# Tuning a minibinder against a PUB domain

The target is a PUB domain-containing protein from Pentapetalae, a group of flowering plants. The sequence may cover only one domain.

Target sequence: MERERGFTDDDAKVKRAFQTLLTYVGNVVRNPAEEKFRKIRLSNQSFHERVGALQGGIEFLELCGFEKIEGGEFLLIPRDKVDMAVLNSAGAELDSAIKNPFFGVL

The site combines helices and loops. It offers hydrophobic residues, including Phe18, Leu54, Phe60, Leu63 and Phe103, alongside polar Gln55 and acidic Asp10, Glu59 and Glu93.

Starting binder: MKIKKKLRYFARFLKFAPKVEKIVKKYKNKNKYELIRFLVDFGIKQGLSDEEIKFLLEQVEKILKKQ

Computed backbone of the complex, before any changes:
């Protein structure tokens, strides 16, 4: 099988970003009381490479309720600000985007 | 509530973000009108609505202001 160069790399990065975002959102949905799932270190290399370096990735998490704290070292959803309706909506949009064969085409 | 719509628009933008950033970098010292025309045509080809294309252009303006 032959693969398209360049475009395949960008598509893979985007898909990995969506999978990573879905993991973060899903972890909070499944365990909203657990701070470790509601807190993300922005300087983590894996997070940066998969989400932080992508324009809009951190902003998407902020729409989910994550807030920058400790001078921008972490994102955190405070326990009392967990909004399950927003998180479920975000998860649905991410899941649909990952599985939709017409994603980005229509 | 409008947050679901914003989440959808952002998810669609994130799909194109690597391509959009490359395009913006290529045009940073060139004709901004041609950049906007290219992005509108790109959005139409991707099936984006007028609102989604407006959202795409707003994100590009943010990228340009960071420079």
């Amino acid at each position: 099988m032959e693969r398209e160069r360049g475009f395949t790399d960008d598509d893979a990065k985007v898909k990995r970003a969506f999978q990573t975002l879905l993991t973060y959102v899903g972890n909070v949905v499944r365990n909203p009381a657990e701070e470790k799932f509601r807190k993300i270190r922005l300087s983590n290399q894996s997070f940066h490479e998969r989400v932080g370096a992508l324009q809009g990735g951190i902003e998407f998490l902020e729409l989910c309720g994550f807030e920058k704290i400790e001078g921008g070292e972490f994102l955190l959803i405070p326990r009392d600000k967990v909004d399950m309706a927003v998180l479920n909506s975000a998860g649905a949009e991410l899941d649909s985007a990952i599985k939709n064969p017409f994603f980005g085409v229509l | 509530m409008k947050i679901k719509k914003k989440l959808r628009y952002f998810a669609r933008f994130l799909k194109f973000a690597p391509k959009v950033e490359k395009i913006v970098k290529k045009y940073k010292n060139k004709n901004k009108y041609e950049l906007i025309r290219f992005l509108v045509d790109f959005g139409i080809k991707q099936g984006l609505s007028d609102e989604e294309i407006k959202f795409l252009l707003e994100q590009v303006e943010k990228i340009l202001k960071k420079q």

This 67-residue minibinder meets the site mainly through its first helix. All structures and binding effects here are computed, not measured.

## Trial 1: Phe10Met

A note on Phe10Met: predicted binding goes up sharply. Phe10, in the binder's first helix, lies against the target's Glu59 and Leu63. Methionine keeps these contacts and adds Gly56 and Phe60, probably because a flexible chain follows this surface better than a rigid ring. This variant becomes the running best.

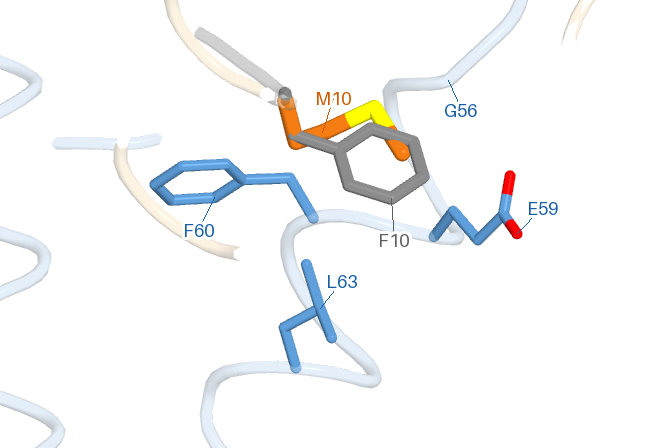
Phe10Met beside target Gly56, Glu59, Phe60 and Leu63, with the old side chain gray, the new one orange and target residues blue. Only one of the repeated predictions is pictured each time, with dashes for its possible hydrogen bonds; the description keeps to bonds found in a majority of the models.

## Trial 2: Arg8Thr

For Arg8Thr, the computed result is parity with the running best. Arginine rests against target Glu93, and threonine keeps that contact with a hydrogen bond. A positive charge seems optional here. Arg8 stays.

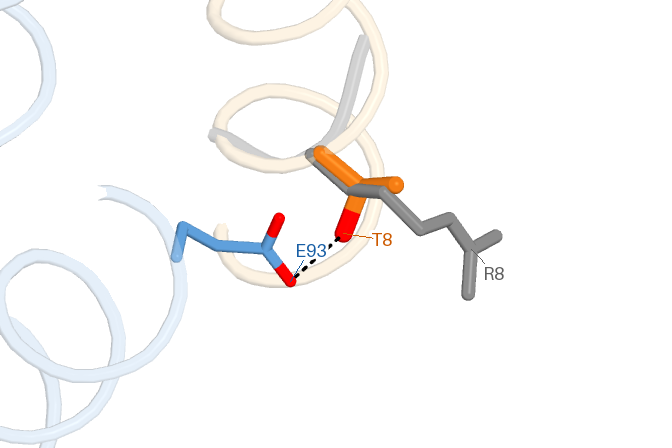
Arg8Thr with target Glu93.

## Trial 3: Lys15Phe

With Lys15Phe, the modelled binder appears to bind about as tightly. The ring retains lysine's contacts with target Phe18, Phe102 and Phe103 but loses Ala97. Lysine's hydrocarbon stem may already supply what this aromatic patch needs, and Lys15 remains.

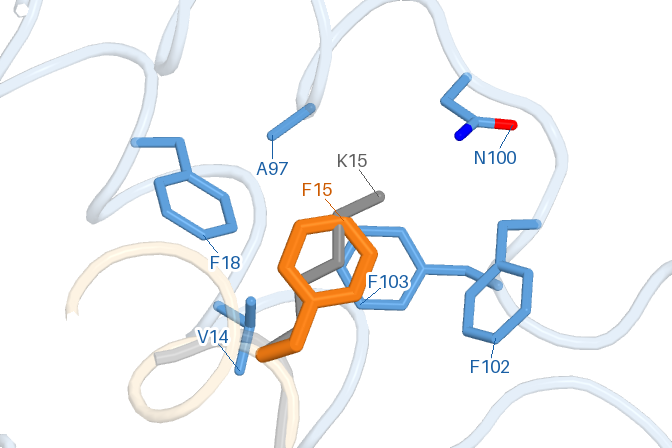
Lys15Phe among target Phe18, Ala97, Phe102 and Phe103.

## Trial 4: Leu7Asn

Leu7Asn leaves the predicted hold on the target far looser. Leucine nestles against target Phe60, Leu63, Ser89 and Ala90, whereas asparagine only grazes this area. A short polar amide is probably a poor filler for a largely hydrophobic patch. Leu7 is kept.

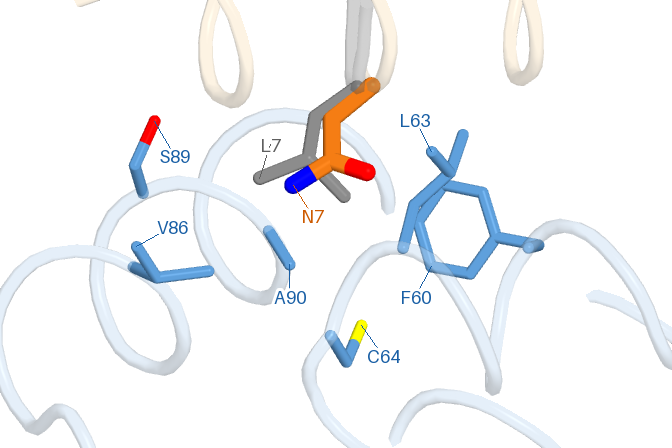
Leu7Asn near target Phe60, Leu63, Ser89 and Ala90.

## Trial 5: Lys62Ala

Predicted binding stays put with Lys62Ala. The binder's third helix loses a salt bridge to target Glu59, while binder Arg8 gains one to Glu93. The lost bridge may be worth little, or the new one may compensate. The mutation is not carried forward.

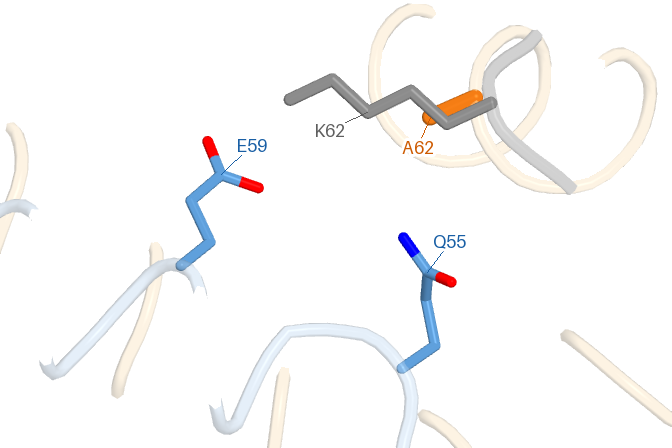
Lys62Ala with target Gln55 and Glu59.

## Trial 6: Phe13Leu

Phe13Leu gives a predicted loss relative to the running best. The binder's ring leans on target Gln55, and leucine makes no lasting contact, suggesting that it lacks the reach or the flat face. Binder Lys66 also approaches the like-charged target Lys68. Phe13 stays.

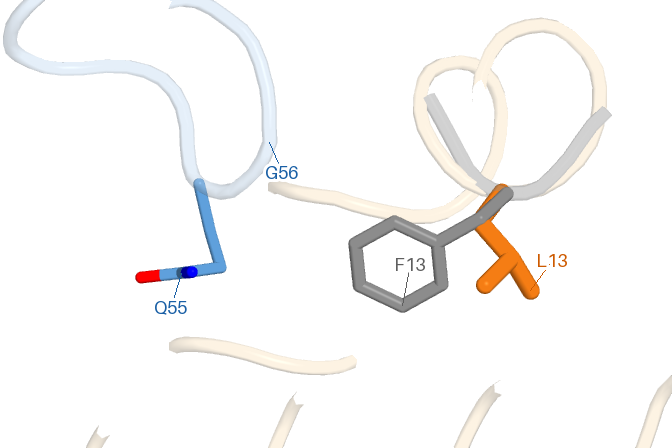
Phe13Leu beside target Gln55 and Gly56.

## Trial 7: Ala11Met

With Ala11Met, the binder is expected to bind about as tightly. Alanine only brushes target Phe18, Phe60 and Glu93, while methionine settles against them and Leu94. There is evidently room, but added contact need not mean added affinity. Ala11 is retained.

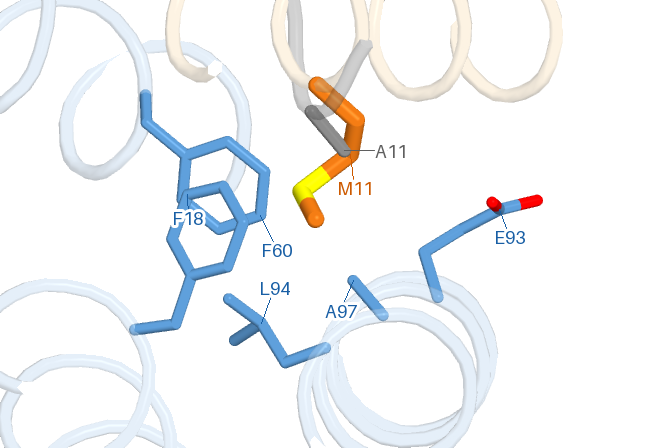
Ala11Met among target Phe18, Phe60, Glu93 and Leu94.

## Trial 8: Lys22Glu

Lys22Glu leaves the computed hold essentially as it was. A salt bridge to target Asp10 gives way to neighbouring negative charges. Water may screen this pair enough to make the reversal cheap. The binder keeps Lys22.

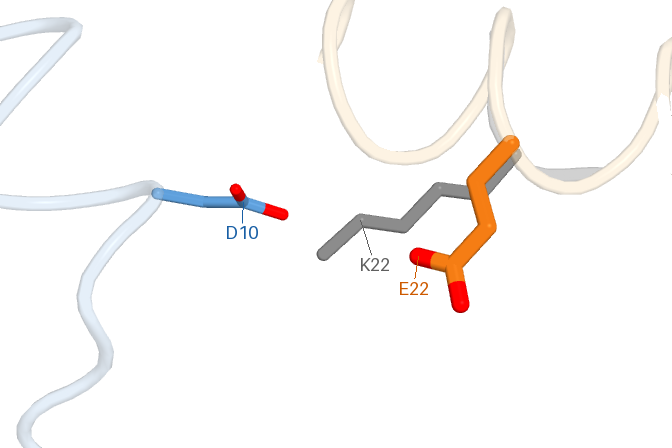
Lys22Glu opposite target Asp10.

## Trial 9: Gln59Tyr

On Gln59Tyr, predicted binding falls steeply. This glutamine, in the binder's third helix, only skims target Gln55 and Glu59. The variant cannot be placed reliably on the target, so contacts cannot explain the loss, although crowding by the ring is possible. Gln59 stays.

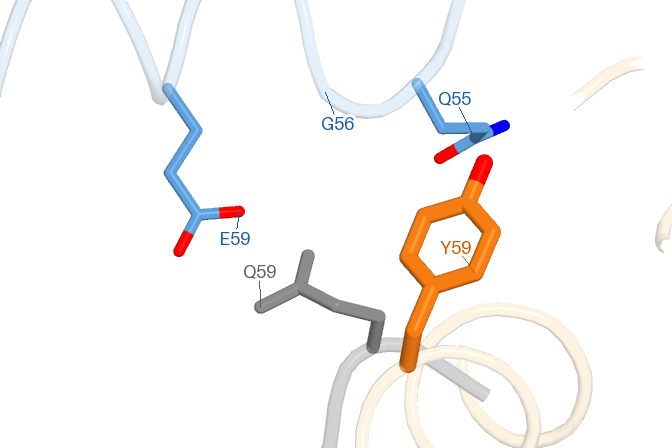
Gln59Tyr near target Gln55, Gly56 and Glu59.

## Trial 10: Leu7Arg

For Leu7Arg, the computed result is a large loss against the running best. No trustworthy bound arrangement emerges. Leucine's hydrophobic neighbours, target Phe60 and Leu63, would presumably accommodate a charge poorly, consistent with the asparagine result. Leu7 remains.

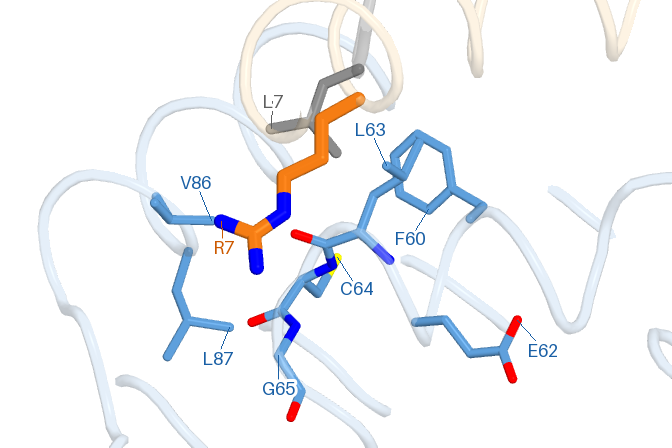
Leu7Arg laid onto the earlier design's pose, near target Phe60, Leu63, Cys64 and Val86.

## Trial 11: Ala17Tyr

With Ala17Tyr, the modelled binder appears to bind less tightly. Tyrosine adds target Leu54 to alanine's contact with Gln55, but binder Pro18 loses Leu54 and Met10 loses target Leu63. The extra bulk may shift the helix. Ala17 is kept.

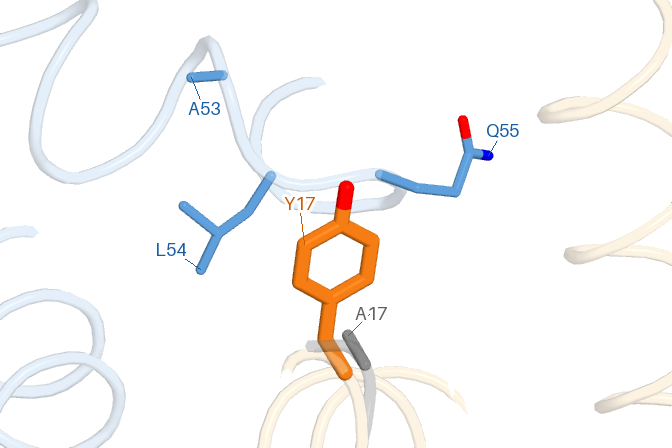
Ala17Tyr against target Ala53, Leu54 and Gln55.

## Trial 12: Leu7Met

Leu7Met leaves the predicted hold about unchanged. Methionine preserves leucine's contacts and extends to target Val86 and Glu93, while binder Ile3 and Met10 lose touch with Val86 and Leu63, respectively. The position seems to need hydrophobic character more than one exact shape. Leu7 stays.

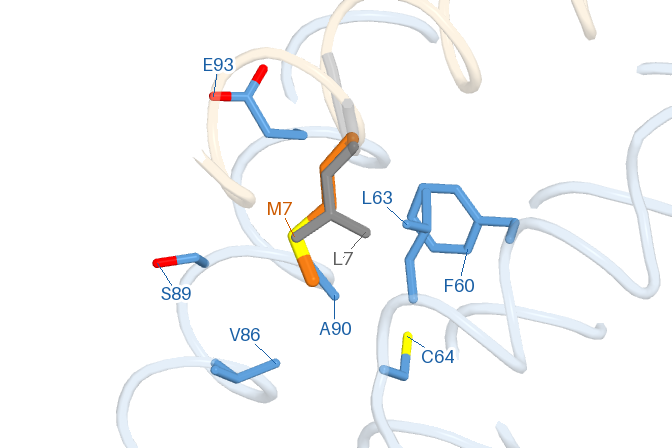
Leu7Met among target Phe60, Leu63, Val86, Ser89, Ala90 and Glu93.

## Trial 13: Leu14Gln

Computed binding drops markedly with Leu14Gln. The binder's leucine sits among target Phe18, Leu54, Gly56 and Phe60. Glutamine retains only Leu54 and picks up target Val14. Its polar amide probably suits this oily pocket poorly, and the mutation is dropped.

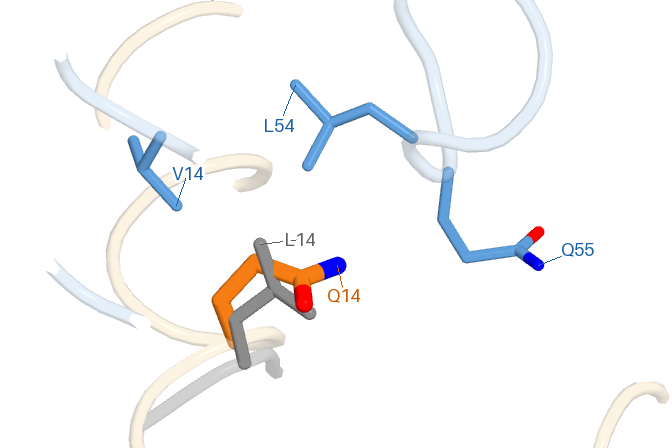
Leu14Gln, with the old binder laid onto the new pose, beside target Val14, Leu54 and Gln55.

## Trial 14: Phe13Arg

Phe13Arg brings a large predicted loss relative to the running best. Arginine makes only glancing contact with target Gln55, Gly56 and Glu59, despite the glutamate's opposite charge. Taken with leucine, this suggests that the ring's shape matters more than length. Phe13 remains.

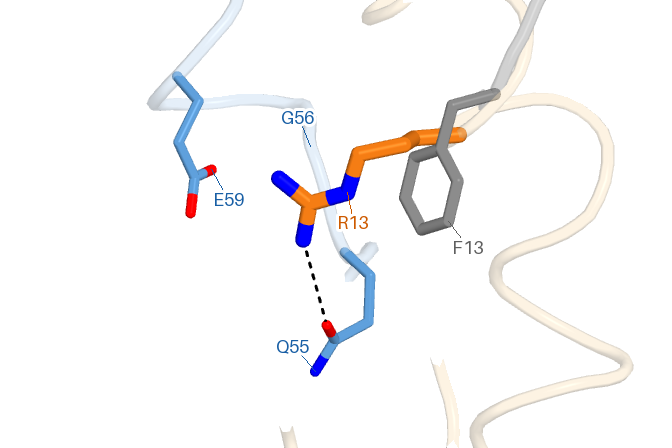
Phe13Arg near target Gln55, Gly56 and Glu59.

## Trial 15: Leu14Val

With Leu14Val, the binder is predicted to bind more tightly. Valine keeps target Phe18, Leu54 and Gly56 but gives up Phe60. Meanwhile, binder Ala11 meets Phe60, Arg12 reaches Phe103, and Arg8 forms a salt bridge with Glu93. A smaller residue that is still hydrophobic may let the helix seat better. The running best now carries Phe10Met/Leu14Val.

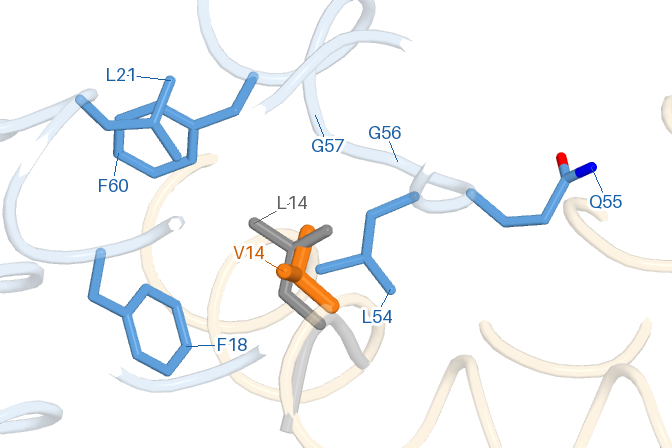
Leu14Val among target Phe18, Leu54, Gly56 and Phe60.

## Trial 16: Ala17Leu

Ala17Leu leaves the modelled hold much looser than that of the running best. Leucine touches target Leu54 and Gln55, as alanine now does, but binder Arg12, Val14 and Lys15 lose target Phe103, Leu54 and Pro101, respectively. Like tyrosine, it may wedge the helix out of position. Ala17 stays.

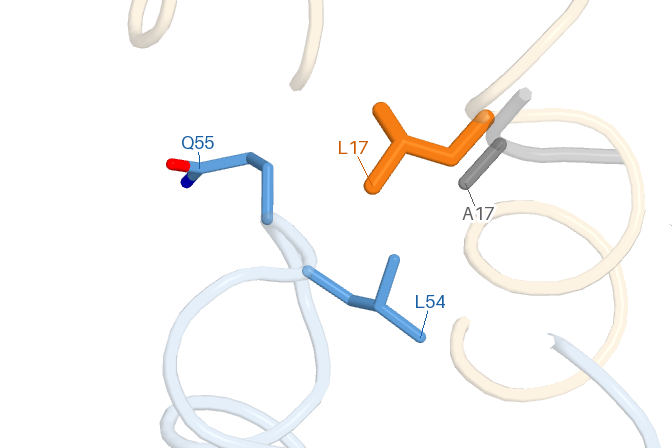
Ala17Leu against target Leu54 and Gln55.

## Trial 17: Phe16Trp

A note on Phe16Trp: predicted binding goes down. The binder's phenylalanine just brushes target Phe103, and tryptophan just brushes Leu106. Such faint contacts do not explain the loss. Phe16 is retained.

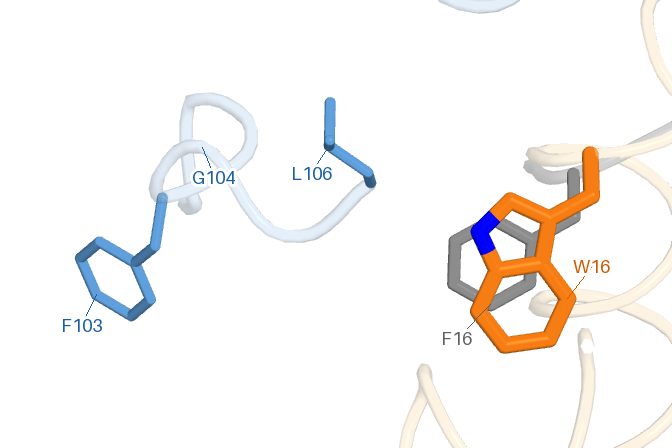
Phe16Trp near target Phe103, Gly104 and Leu106.

## Trial 18: Ala11Val

For Ala11Val, the prediction is parity with the running best. Valine adds target Phe18 and Glu93 to alanine's Phe60 contact, while binder Lys15 loses target Pro101. As with methionine, extra bulk seems to fit without helping. Ala11 remains.

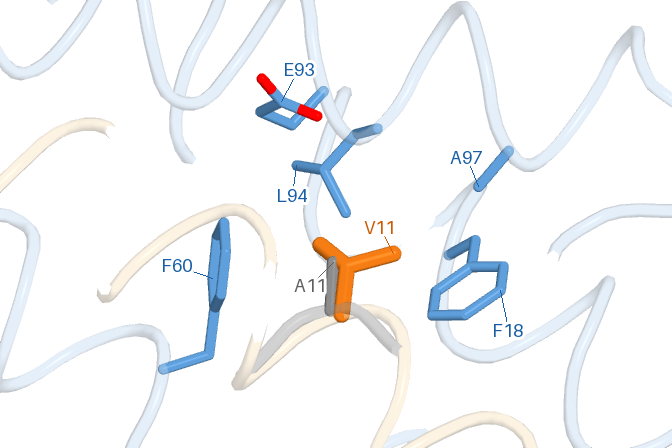
Ala11Val among target Phe18, Phe60 and Glu93.

## Trial 19: Phe16His

With Phe16His, the modelled binder appears to bind about as tightly. Histidine has no persistent target contact, and binder Lys15 again loses target Pro101. Phenylalanine's light touch on target Phe103 thus seems dispensable, although tryptophan was not tolerated. The running best is unchanged.

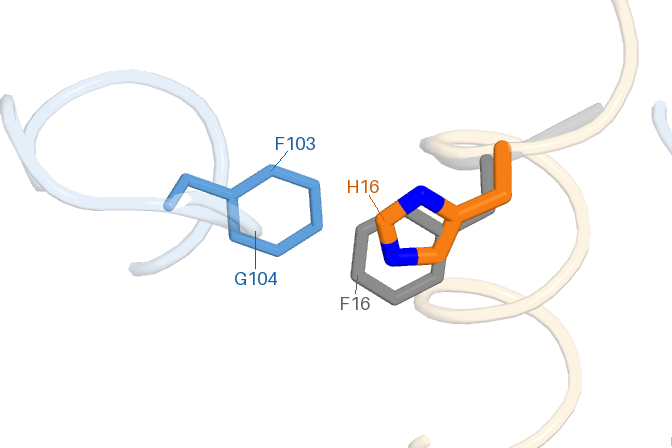
Phe16His near target Phe103 and Gly104.

## The final design

The best design overall is Phe10Met/Leu14Val. Its interface is modelled with confidence, and it is predicted to bind far better than the starting binder.

Final sequence: MKIKKKLRYMARFVKFAPKVEKIVKKYKNKNKYELIRFLVDFGIKQGLSDEEIKFLLEQVEKILKKQ

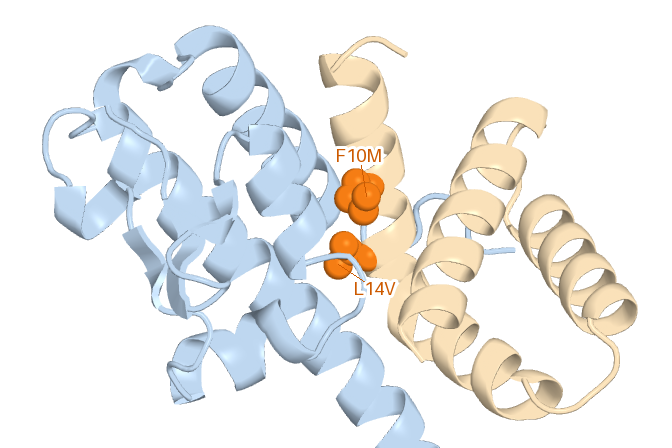
The final complex, with the target pale blue, the binder pale orange and the Phe10Met/Leu14Val side chains as orange spheres.

## What this target wants

The predictions favor a hydrophobic stripe along the binder's first helix, with each side chain sized to its place. Position 7 takes leucine or methionine against target Phe60 and Leu63. Position 10 prefers flexible methionine to phenylalanine over target Gly56, Glu59, Phe60 and Leu63. Position 14 prefers compact valine beside target Phe18 and Leu54. Along the target's Leu54 to Gly56 loop, the favored binder residues are phenylalanine at 13 and small alanine at 17.

Binder positions 8, 11, 15, 22 and 62 tolerate the substitutions tried, and neither extra contact nor any one salt bridge reliably improves predicted binding. The computations argue against polar or charged residues at 7, a polar residue at 14, leucine or arginine at 13, bulk at 17, tryptophan at 16 and tyrosine at 59.